Biochemist: The target is a DUF3830 domain-containing protein.

Target sequence: MKVRCTQLLTNDGRGTLESSPWLTLDAEYHVVSLLAYPGGRVLLRLLADNENGLALFDSTAFITVDGTVPDSWEARIREGGTLVFAPTSWLVPGFWEDYYDGDPAAAEAVRQELNKIIGGAPFPDVRDLHGPLTSLELRSAAAVIAEAKETDPWKALMLVLLHFIREISLPMELQPVLTTADAYWISGKGTPDTLETAKEKCWDYLNQFEMSTQLENAGTRFARALLCVLEPLGDEEARSDTADRFAGVVWDIW

Starting binder sequence: MIRRIVRHIIRVLRHSPSFNRLRFDQIESELEDDDDFSPDEIQELYDMTPQELADLYNQWKEENGL

A model of the two together, with the target as the first chain:
């Protein structure tokens, strides 16, 4: 099923927006699931612009250009009468929470079903990527490392982020922070207290600048990137949040 | 506002031009963990559009003086 975006609507549907960070006028989108509410509202799940993951959009923003229903869809009526069309694996309770938390099994289930619906491989294998990555590519890299039965999935993420930090020209004041992070994660040298001291150095650097200017300066953005690798422990939620912050600081969101 | 809701909002909106990523770490560090969501409340959250999430986030910021 394919739709074309014909308008950018406000939430109440009574006005239009000049632009959207998620949709482009006249662009075509594959519909990968559909929700129809008892009140007549229809939401379309599609891949938003810049490959930032799946999101829901009101069907009134679109016209249908291909009405073919994907073979992988199953119909389900939820409590309260909402009709859902989606791949069976996406209908499991808590699936979307797991996906947005960066759960590797949920991420792989989405990848497999997108390949069936859209055709080809819409997501690259991020282990083969080099250079600057999007937040989606970083989340997928972290998810793949966690699937590899790593004994420490948090450490695996830290090593991915450190790989990209080394490609950055850090201010001289921040070089000791990178050295400390490398010693901790790569060489197994130092303690959680040494990471805390390195965080203090990052904040001492950042505190030289007004908050309103910190996103305009490459050095302050890189100090924020270094903070992402200075936590000794993180759970599944922290892995996803940290990948998102890193991408947003280094690769283009302010 | 519940930490799980704010986390979801931020993850969907992270590439929005109007979203201030610099404040995320400050907001999250101040939130209490809250695991008492009902299944229906969670489902409503994950049934929101990105624009609805943006409006909810801006409302939450205003109510908390952020």
């Amino acid at each position: 099923m394919k739709v074309r975006c014909t308008q950018l609507l406000t939430n109440d549907g009574r006005g239009t927006l000049e632009s959207s960070p998620w949709l482009t006028l006249d662009a075509e989108y594959h519909v990968v699931s559909l929700l129809a509410y008892p009140g007549g509202r229809v939401l379309l799940r599609l891949l938003a612009d810049n490959e930032n993951g799946l999101a829901l959009f009101d069907s009134t923003a679109f016209i249908t250009v291909d009405g073919t229903v994907p073979d992988s869809w199953e119909a389900r009526i939820r409590e309260g009468g909402t009709l859902v069309f989606a791949p069976t694996s996406w209908l499991v309770p808590g699936f979307w929470e797991d996906y947005y938390d960066g759960d590797p099994a949920a991420a792989e289930a989405v990848r497999q079903e997108l390949n069936k619906i859209i055709g080809g491989a819409p997501f690259p294998d991020v282990r083969d990527l080099h250079g600057p990555l999007t937040s989606l590519e970083l989340r997928s890299a972290a998810a793949v490392i966690a699937e590899a039965k790593e004994t420490d999935p948090w450490k695996a993420l830290m090593l991915v982020l450190l790989h990209f930090i080394r490609e950055i020209s850090l201010p001289m004041e921040l070089q000791p922070v990178l050295t400390t992070a490398d010693a901790y994660w790569i060489s197994g040298k130092g303690t959680p207290d040494t990471l805390e001291t390195a965080k203090e150095k990052c904040w001492d650097y950042l505190n030289q600048f007004e908050m309103s200017t910190q996103l305009e300066n490459a050095g302050t953005r890189f100090a924020r990137a270094l903070l992402c690798v200075l936590e000794p422990l993180g759970d599944e939620e922290a892995r996803s949040d940290t990948a998102d912050r890193f991408a947003g600081v280094v690769w283009d969101i302010w | 506002m519940i930490r799980r809701i704010v986390r979801h909002i931020i993850r969907v909106l992270r590439h929005s031009p109007s979203f201030n990523r610099l404040r995320f770490d400050q907001i999250e560090s101040e939130l209490e963990d809250d695991d008492d969501f009902s299944p229906d409340e969670i489902q409503e959250l994950y049934d929101m559009t990105p624009q609805e999430l943006a409006d909810l986030y801006n409302q939450w910021k205003e109510e908390n003086g952020l």

All structures and effects on binding here are a prediction model's presumably reasonable guesses, not measurements.

What does the binder mutant F24N+D55N do?

Structural biologist: It is predicted to be neutral, so the starting design remains the parent sequence, the one each new mutant is built on and compared with. Binder F24 in helix 2 has no stable target contact, while D55 in helix 4 hydrogen bonds to target N11. The mutant cannot be placed reliably on the target, so whether asparagine keeps that bond is unknown.

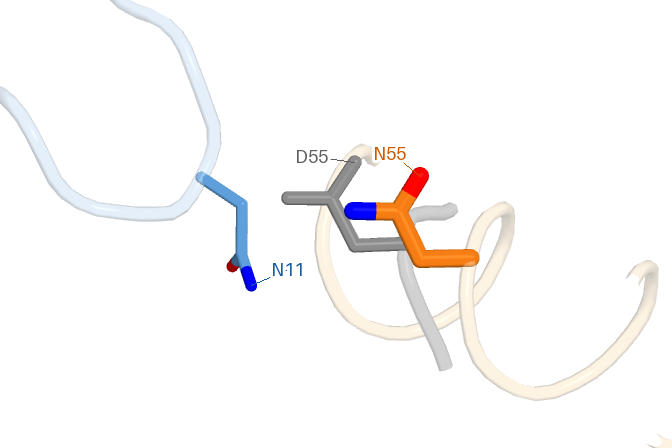
D55N beside target N11, with the old side chain in gray, the new one in orange and target residues in blue. Here and below, any dashes link polar atoms that lie close in one sampled model; the text counts only contacts that most of the models share.

Biochemist: What about H8F, in helix 1?

Structural biologist: Computed binding goes up, and H8F enters the parent sequence. Both histidine and phenylalanine rest against target Y100, but the larger, less polar ring probably suits the tyrosine better. Nearby, binder R4 trades its salt bridge with target E97 for one with D98, and gains a hydrogen bond to the E97 backbone.

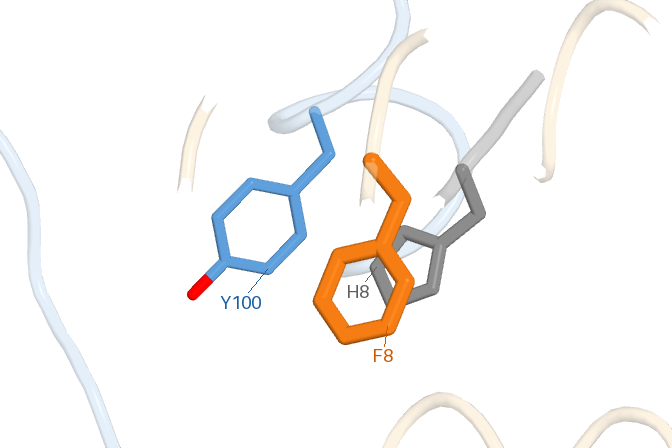
H8F next to target Y100.

Biochemist: How does R21A+Y46M fare?

Structural biologist: The pair is predicted to be deleterious and is dropped. Binder loop position 21 has no lasting contact either way. Y46 in helix 3 lies against target W96, E97 and Y100, whereas methionine keeps only E97. The binder shifts, and its R4 loses the backbone hydrogen bond. Losing the aromatic ring is the likelier cause, though the edits are not separated.

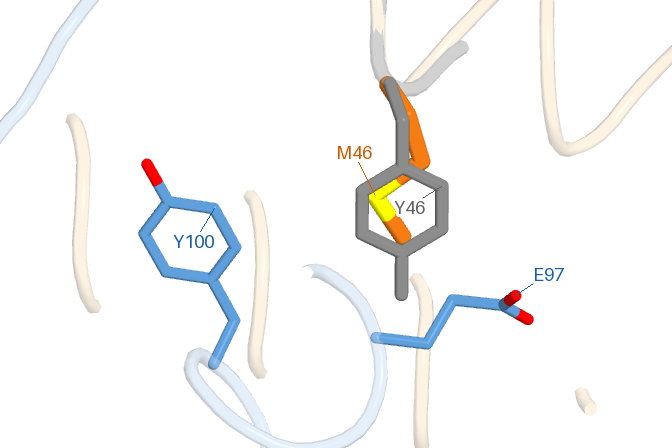
Y46M with target E97 and Y100, the old binder overlaid on the new pose.

Biochemist: And D55Q by itself?

Structural biologist: Computed binding is essentially unchanged, so the parent sequence keeps D55. Glutamine hydrogen bonds to target N11 just as aspartate does, which suggests that this contact needs no negative charge.

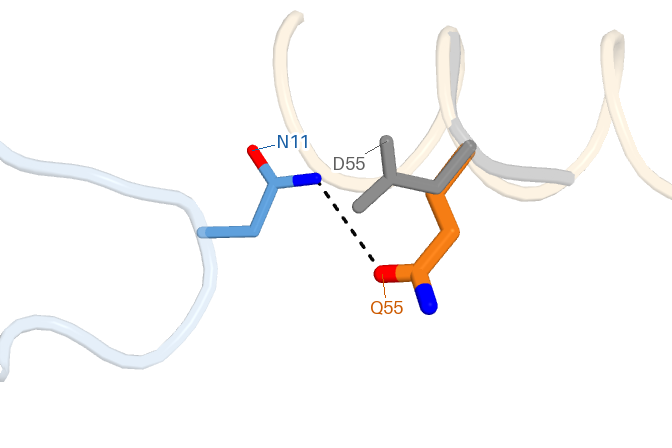
D55Q beside target N11.

Biochemist: What happens with Q43W+Y46R+P50I?

Structural biologist: Computed binding goes down, and none of these edits is kept. In the parent sequence, Q43 touches target R78, Y46 covers target W96, E97 and Y100, and P50 at the start of helix 4 nestles against target W22, A55 and F57. The mutant's position is uncertain. Added charge or bulk could disturb these largely nonpolar contacts, but no single edit can be blamed.

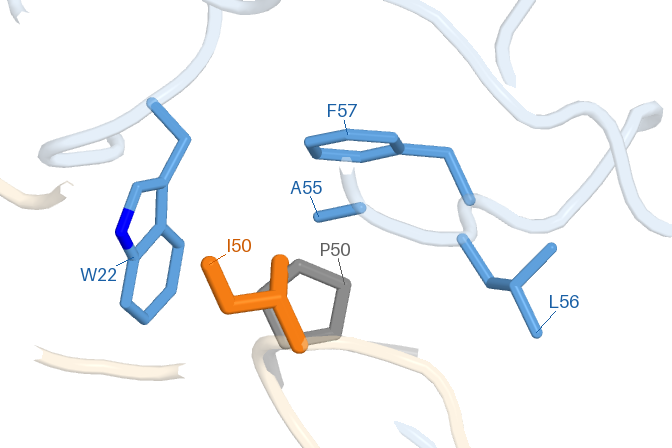
P50I among target W22, A55, L56 and F57.

Biochemist: What does R23S+D47E do?

Structural biologist: It is predicted to be beneficial, and both edits join the parent sequence. In binder helix 3, E47 preserves the aspartate's hydrogen bond to target Y37 and salt bridge with R78, and also reaches L35 and L56. Its extra methylene plausibly adds packing without sacrificing the charge. Binder loop position 23 has no stable contact before or after, though it may still contribute. Elsewhere, binder T49 gains contact with target F57, while binder V12, Q43 and Y46 lose their packing against target Y100, R78 and W96, respectively.

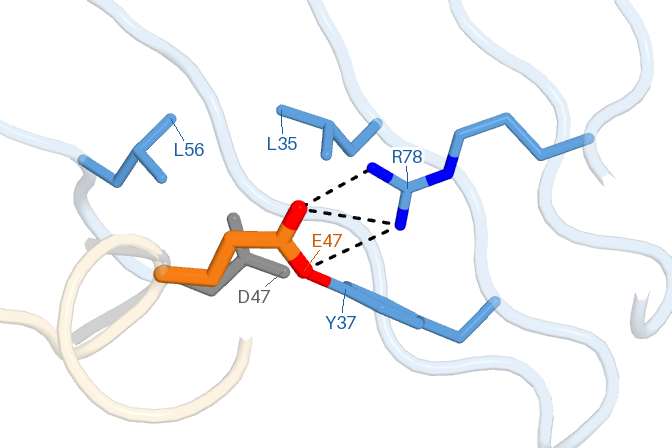
D47E with target L35, Y37, L56 and R78.

Biochemist: How about T49M+D55N?

Structural biologist: Computed binding goes down sharply, so the parent sequence stands. Binder T49, in the loop before helix 4, sits against target L56 and F57, and binder D55 bonds to target N11. No dependable arrangement emerges for the mutant. Since D55N also appears in a neutral pair, I suspect methionine is too long for this spot, but that is an inference.

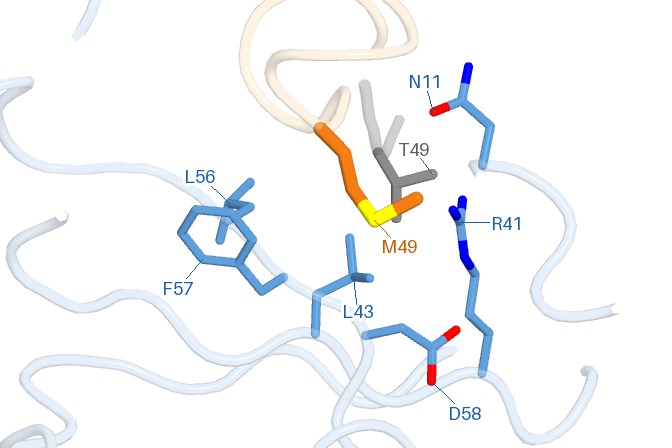
T49M amid target N11, R41, L43, L56, F57 and D58.

Biochemist: What is the outcome for H15E+Y46F+E52L?

Structural biologist: This mutant is predicted to be strongly deleterious and is discarded. Binder loop residue H15 normally touches target N50 and bonds to its backbone. Binder Y46 meets target E97 and Y100, and E52 in helix 4 touches target N11 and pairs with target R41. Leucine cannot form that salt bridge, and phenylalanine lacks the tyrosine hydroxyl. With no trustworthy placement of the mutant, I cannot tell which change matters most.

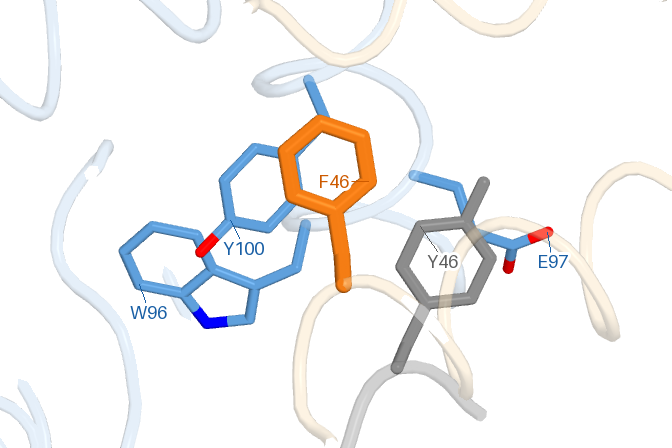
Y46F with target W96, E97 and Y100, the mutant overlaid on the earlier pose.

Biochemist: Back in helix 1, what does F8V do?

Structural biologist: Computed binding goes down a long way, and F8 stays. Valine loses the contact with target Y100, apparently being too short to reach it. The binder moves, and its R4 loses its hold on target E97 and D98. Binder Y46 regains target W96, but that evidently does not compensate.

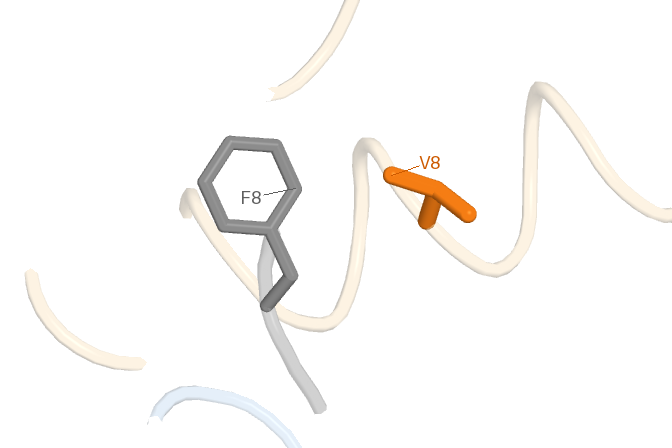
F8V, with the old binder overlaid on the new pose.

Biochemist: And R4K, one helical turn away?

Structural biologist: That edit is predicted to be neutral and is not adopted. Binder R4 forms salt bridges with target D98 and D101, lies against E97 and D101, and bonds to the E97 backbone. Lysine retains only the packing against D101. The contacts don't explain why this costs so little, although lysine does keep a positive charge near the acidic patch.

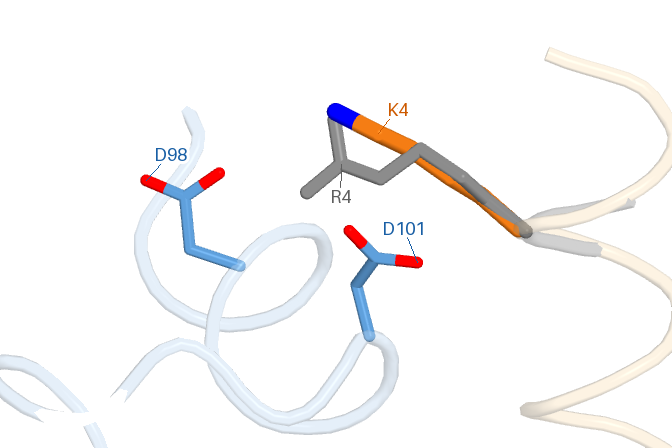
R4K near target D98 and D101.

Biochemist: What comes of F8Q+R11Y+V12E?

Structural biologist: Computed binding goes down steeply, leaving the parent sequence as it is. These helix 1 edits replace the F8 ring against target Y100, the R11 side chain that bonds to target Y99 and lies along Y99 and Y100, and V12, whose backbone bonds to target W22. The mutant's contacts cannot be assigned with confidence. Removing a positive charge and adding a negative one may also be unwelcome beside an acidic target helix.

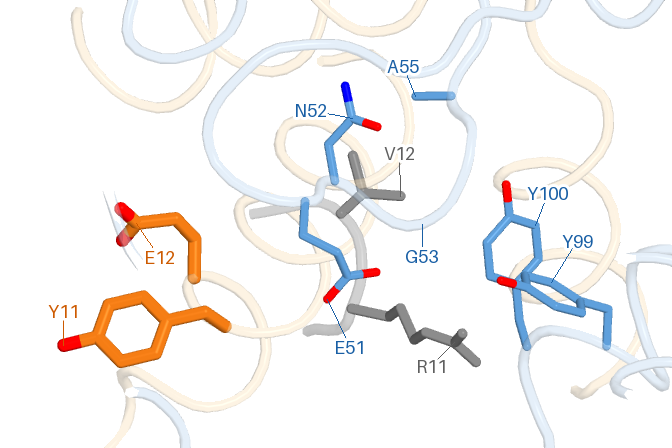
R11Y and V12E with target E51, N52, G53, A55, Y99 and Y100.

Biochemist: How does F8L+Y46A+P50D compare?

Structural biologist: It is predicted to be highly deleterious and is set aside. It removes the binder's two aromatic rings at target Y100, and puts a charge where proline meets target W22, A55 and F57. Burying aspartate there would presumably be costly, but the mutant's position is unresolved and the effects are mixed together.

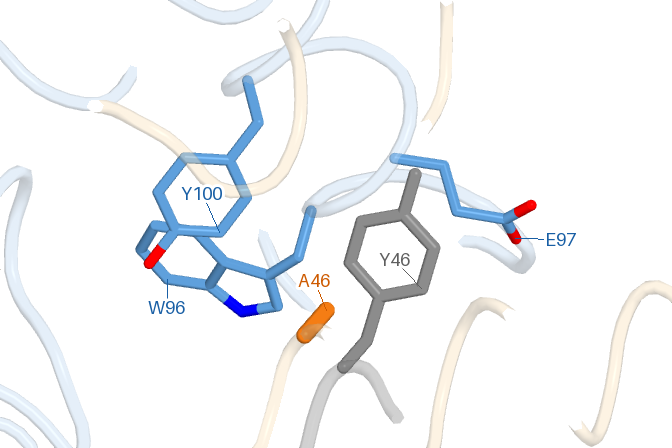
Y46A with target W96, E97 and Y100.

Biochemist: What about F8L alone?

Structural biologist: Computed binding again goes down sharply, so the edit is rejected. Leucine still touches target Y100, yet the binder shifts. Its R4 loses the bond to the target E97 backbone, and its H15 stops packing against target N50. New contacts from binder V12 to target Y100 and binder Y46 to target W96 do not rescue it. Position 8 seems to need a flat aromatic ring as well as hydrophobicity.

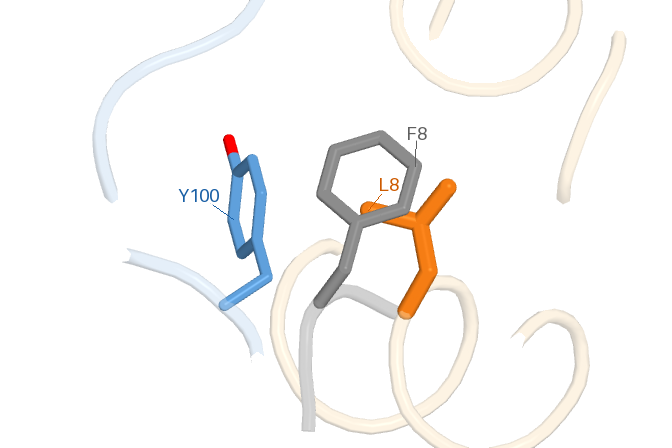
F8L next to target Y100.

Biochemist: What does H15G+E30I give?

Structural biologist: Computed binding goes up, and this mutant becomes the parent sequence. Glycine gives up the histidine's contacts with target N50 and only grazes P21. Position 30, in binder helix 2, has no persistent contact in either form. The binder settles differently, bringing its V12 against target Y100. Glycine may let the loop relax, but the contacts offer no clear explanation, and either edit could be responsible.

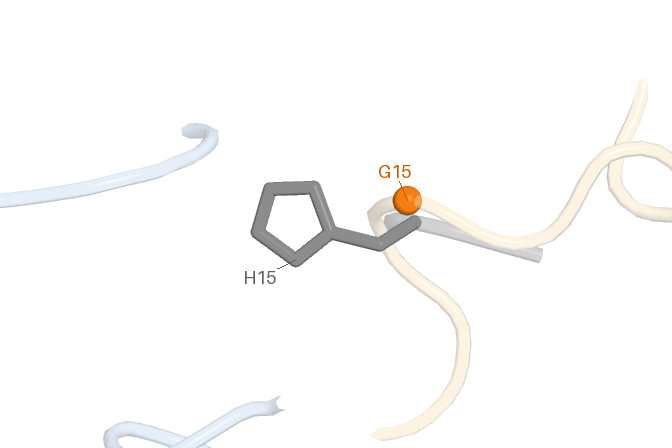
H15G, with the old binder overlaid on the new pose.

Biochemist: And L22F+E47M?

Structural biologist: The pair is predicted to be severely deleterious and is not carried forward. Binder loop residue L22 only brushes target W254, whereas binder E47 engages target L35, Y37, L56 and R78. Methionine could suit the leucines, but cannot replace the carboxylate's salt bridge and is a poor hydrogen bond partner. That is a plausible cause, though the mutant has no reliable placement and L22F may contribute.

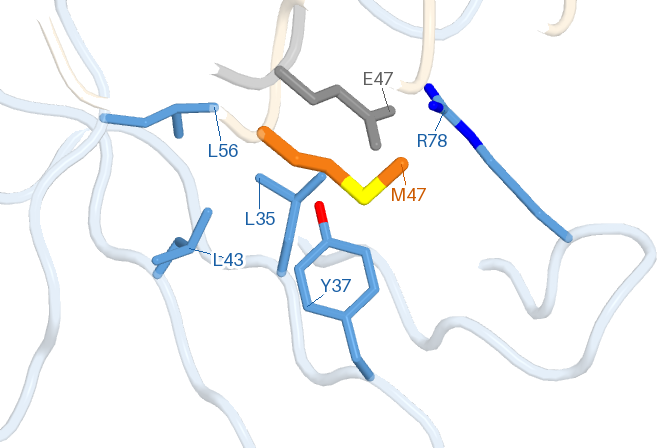
E47M among target L35, Y37, L43, L56 and R78.

Biochemist: What happens with E47Q+E52Q?

Structural biologist: Computed binding goes down greatly, and both glutamates stay. Binder E47 pairs with target R78, and binder E52 with target R41. Glutamine has nearly the same size but no charge, and the mutant finds no convincing position. This suggests that at least one salt bridge is important, without showing which.

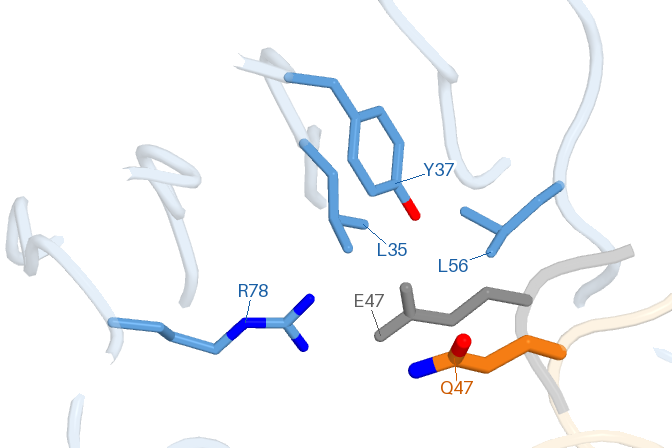
E47Q with target L35, Y37, L56 and R78.

Biochemist: How does E41R+A54L+D55Q do?

Structural biologist: It is predicted to be beneficial, and all three edits are kept. Binder position 41 in helix 3 makes no stable contact before or after. In helix 4, position 54 still only skims target W22, and position 55 still bonds to target N11. Binder Q51 gains hydrogen bonds to target N11 and the L9 backbone, while binder E52 stops packing against N11. D55Q alone is neutral in an earlier parent sequence, so the gain may come from the other edits or the combination, perhaps by adjusting how helix 4 sits.

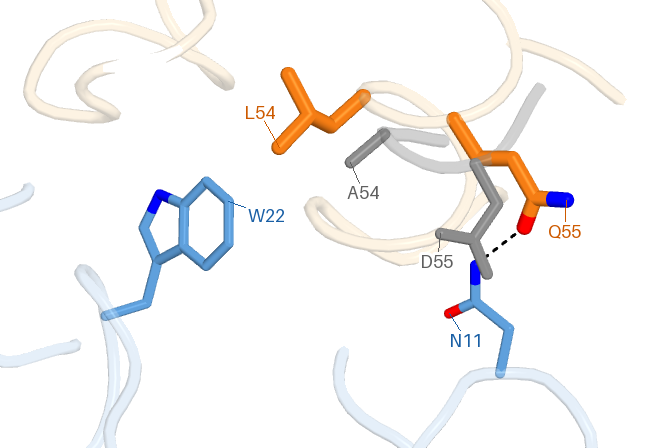
D55Q and A54L near target N11 and W22.

Biochemist: What about R4Y+F8A, both in helix 1?

Structural biologist: Computed binding goes down by a wide margin, and neither edit enters the parent sequence. Tyrosine at binder position 4 rests against target E97 and Y100, but lacks the arginine's salt bridges with D98 and D101 and its bond to the E97 backbone. Alanine at position 8 still touches target Y100, with much less surface to offer. The binder shifts, so that its R3 pairs with target E237 and touches D241, and its D25 pairs with target R245. Since R4K loses the same polar contacts at little cost, while F8V and F8L each fare badly, the missing phenylalanine is the likelier cause, though neither edit is tried alone.

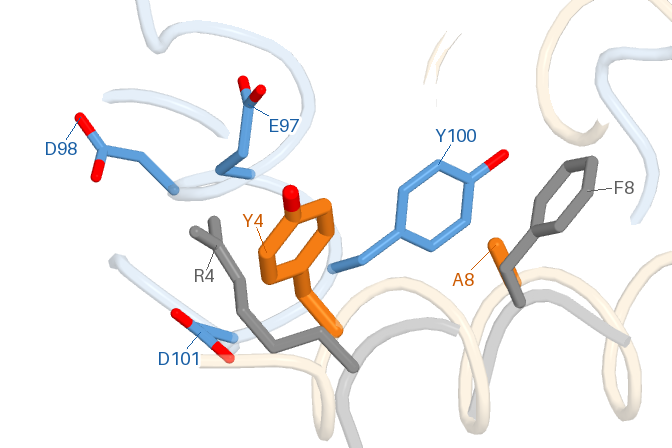
R4Y and F8A with target E97, D98, Y100 and D101.

Biochemist: Which design is best overall?

Structural biologist: The one carrying H8F+H15G+R23S+E30I+E41R+D47E+A54L+D55Q. Its computed binding is far better than the starting design's, and its interface is predicted with confidence.

Final binder sequence: MIRRIVRFIIRVLRGSPSFNRLSFDQIESILEDDDDFSPDRIQELYEMTPQELLQLYNQWKEENGL

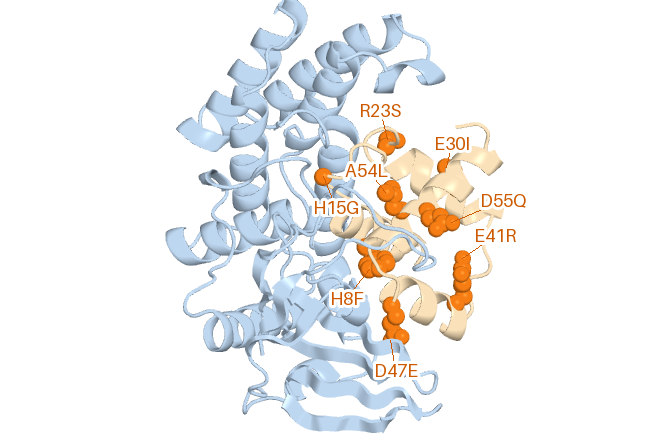
The whole final complex, with the target in pale blue, the binder in pale orange and side chains that differ from the start as orange spheres.

Biochemist: So what does this target want from a binder?

Structural biologist: The predictions favor aromatic packing around target Y100. The clearest case is phenylalanine at binder position 8, which beats histidine and far outperforms leucine or valine. Binder Y46, R11 and V12 share that patch and look worth keeping, though their evidence comes from combined edits. Binder R4 and R7 offer positive charge to target D98, D101 and D244, and lysine is tolerated at position 4.

They also favor glutamates at binder positions 47 and 52, facing target R78 and R41, with E47 long enough to reach target L35 and L56. Between them, the binder's compact T49 and P50 fit the nonpolar surface of target W22, A55, L56 and F57, while binder Q51 and Q55 supply hydrogen bonds to target N11.

The predictions argue against aliphatic replacements at binder position 8 and against neutralizing both glutamates. More tentatively, they disfavor losing the tyrosine at 46, lengthening the side chain at 49, or adding bulk or charge at 50.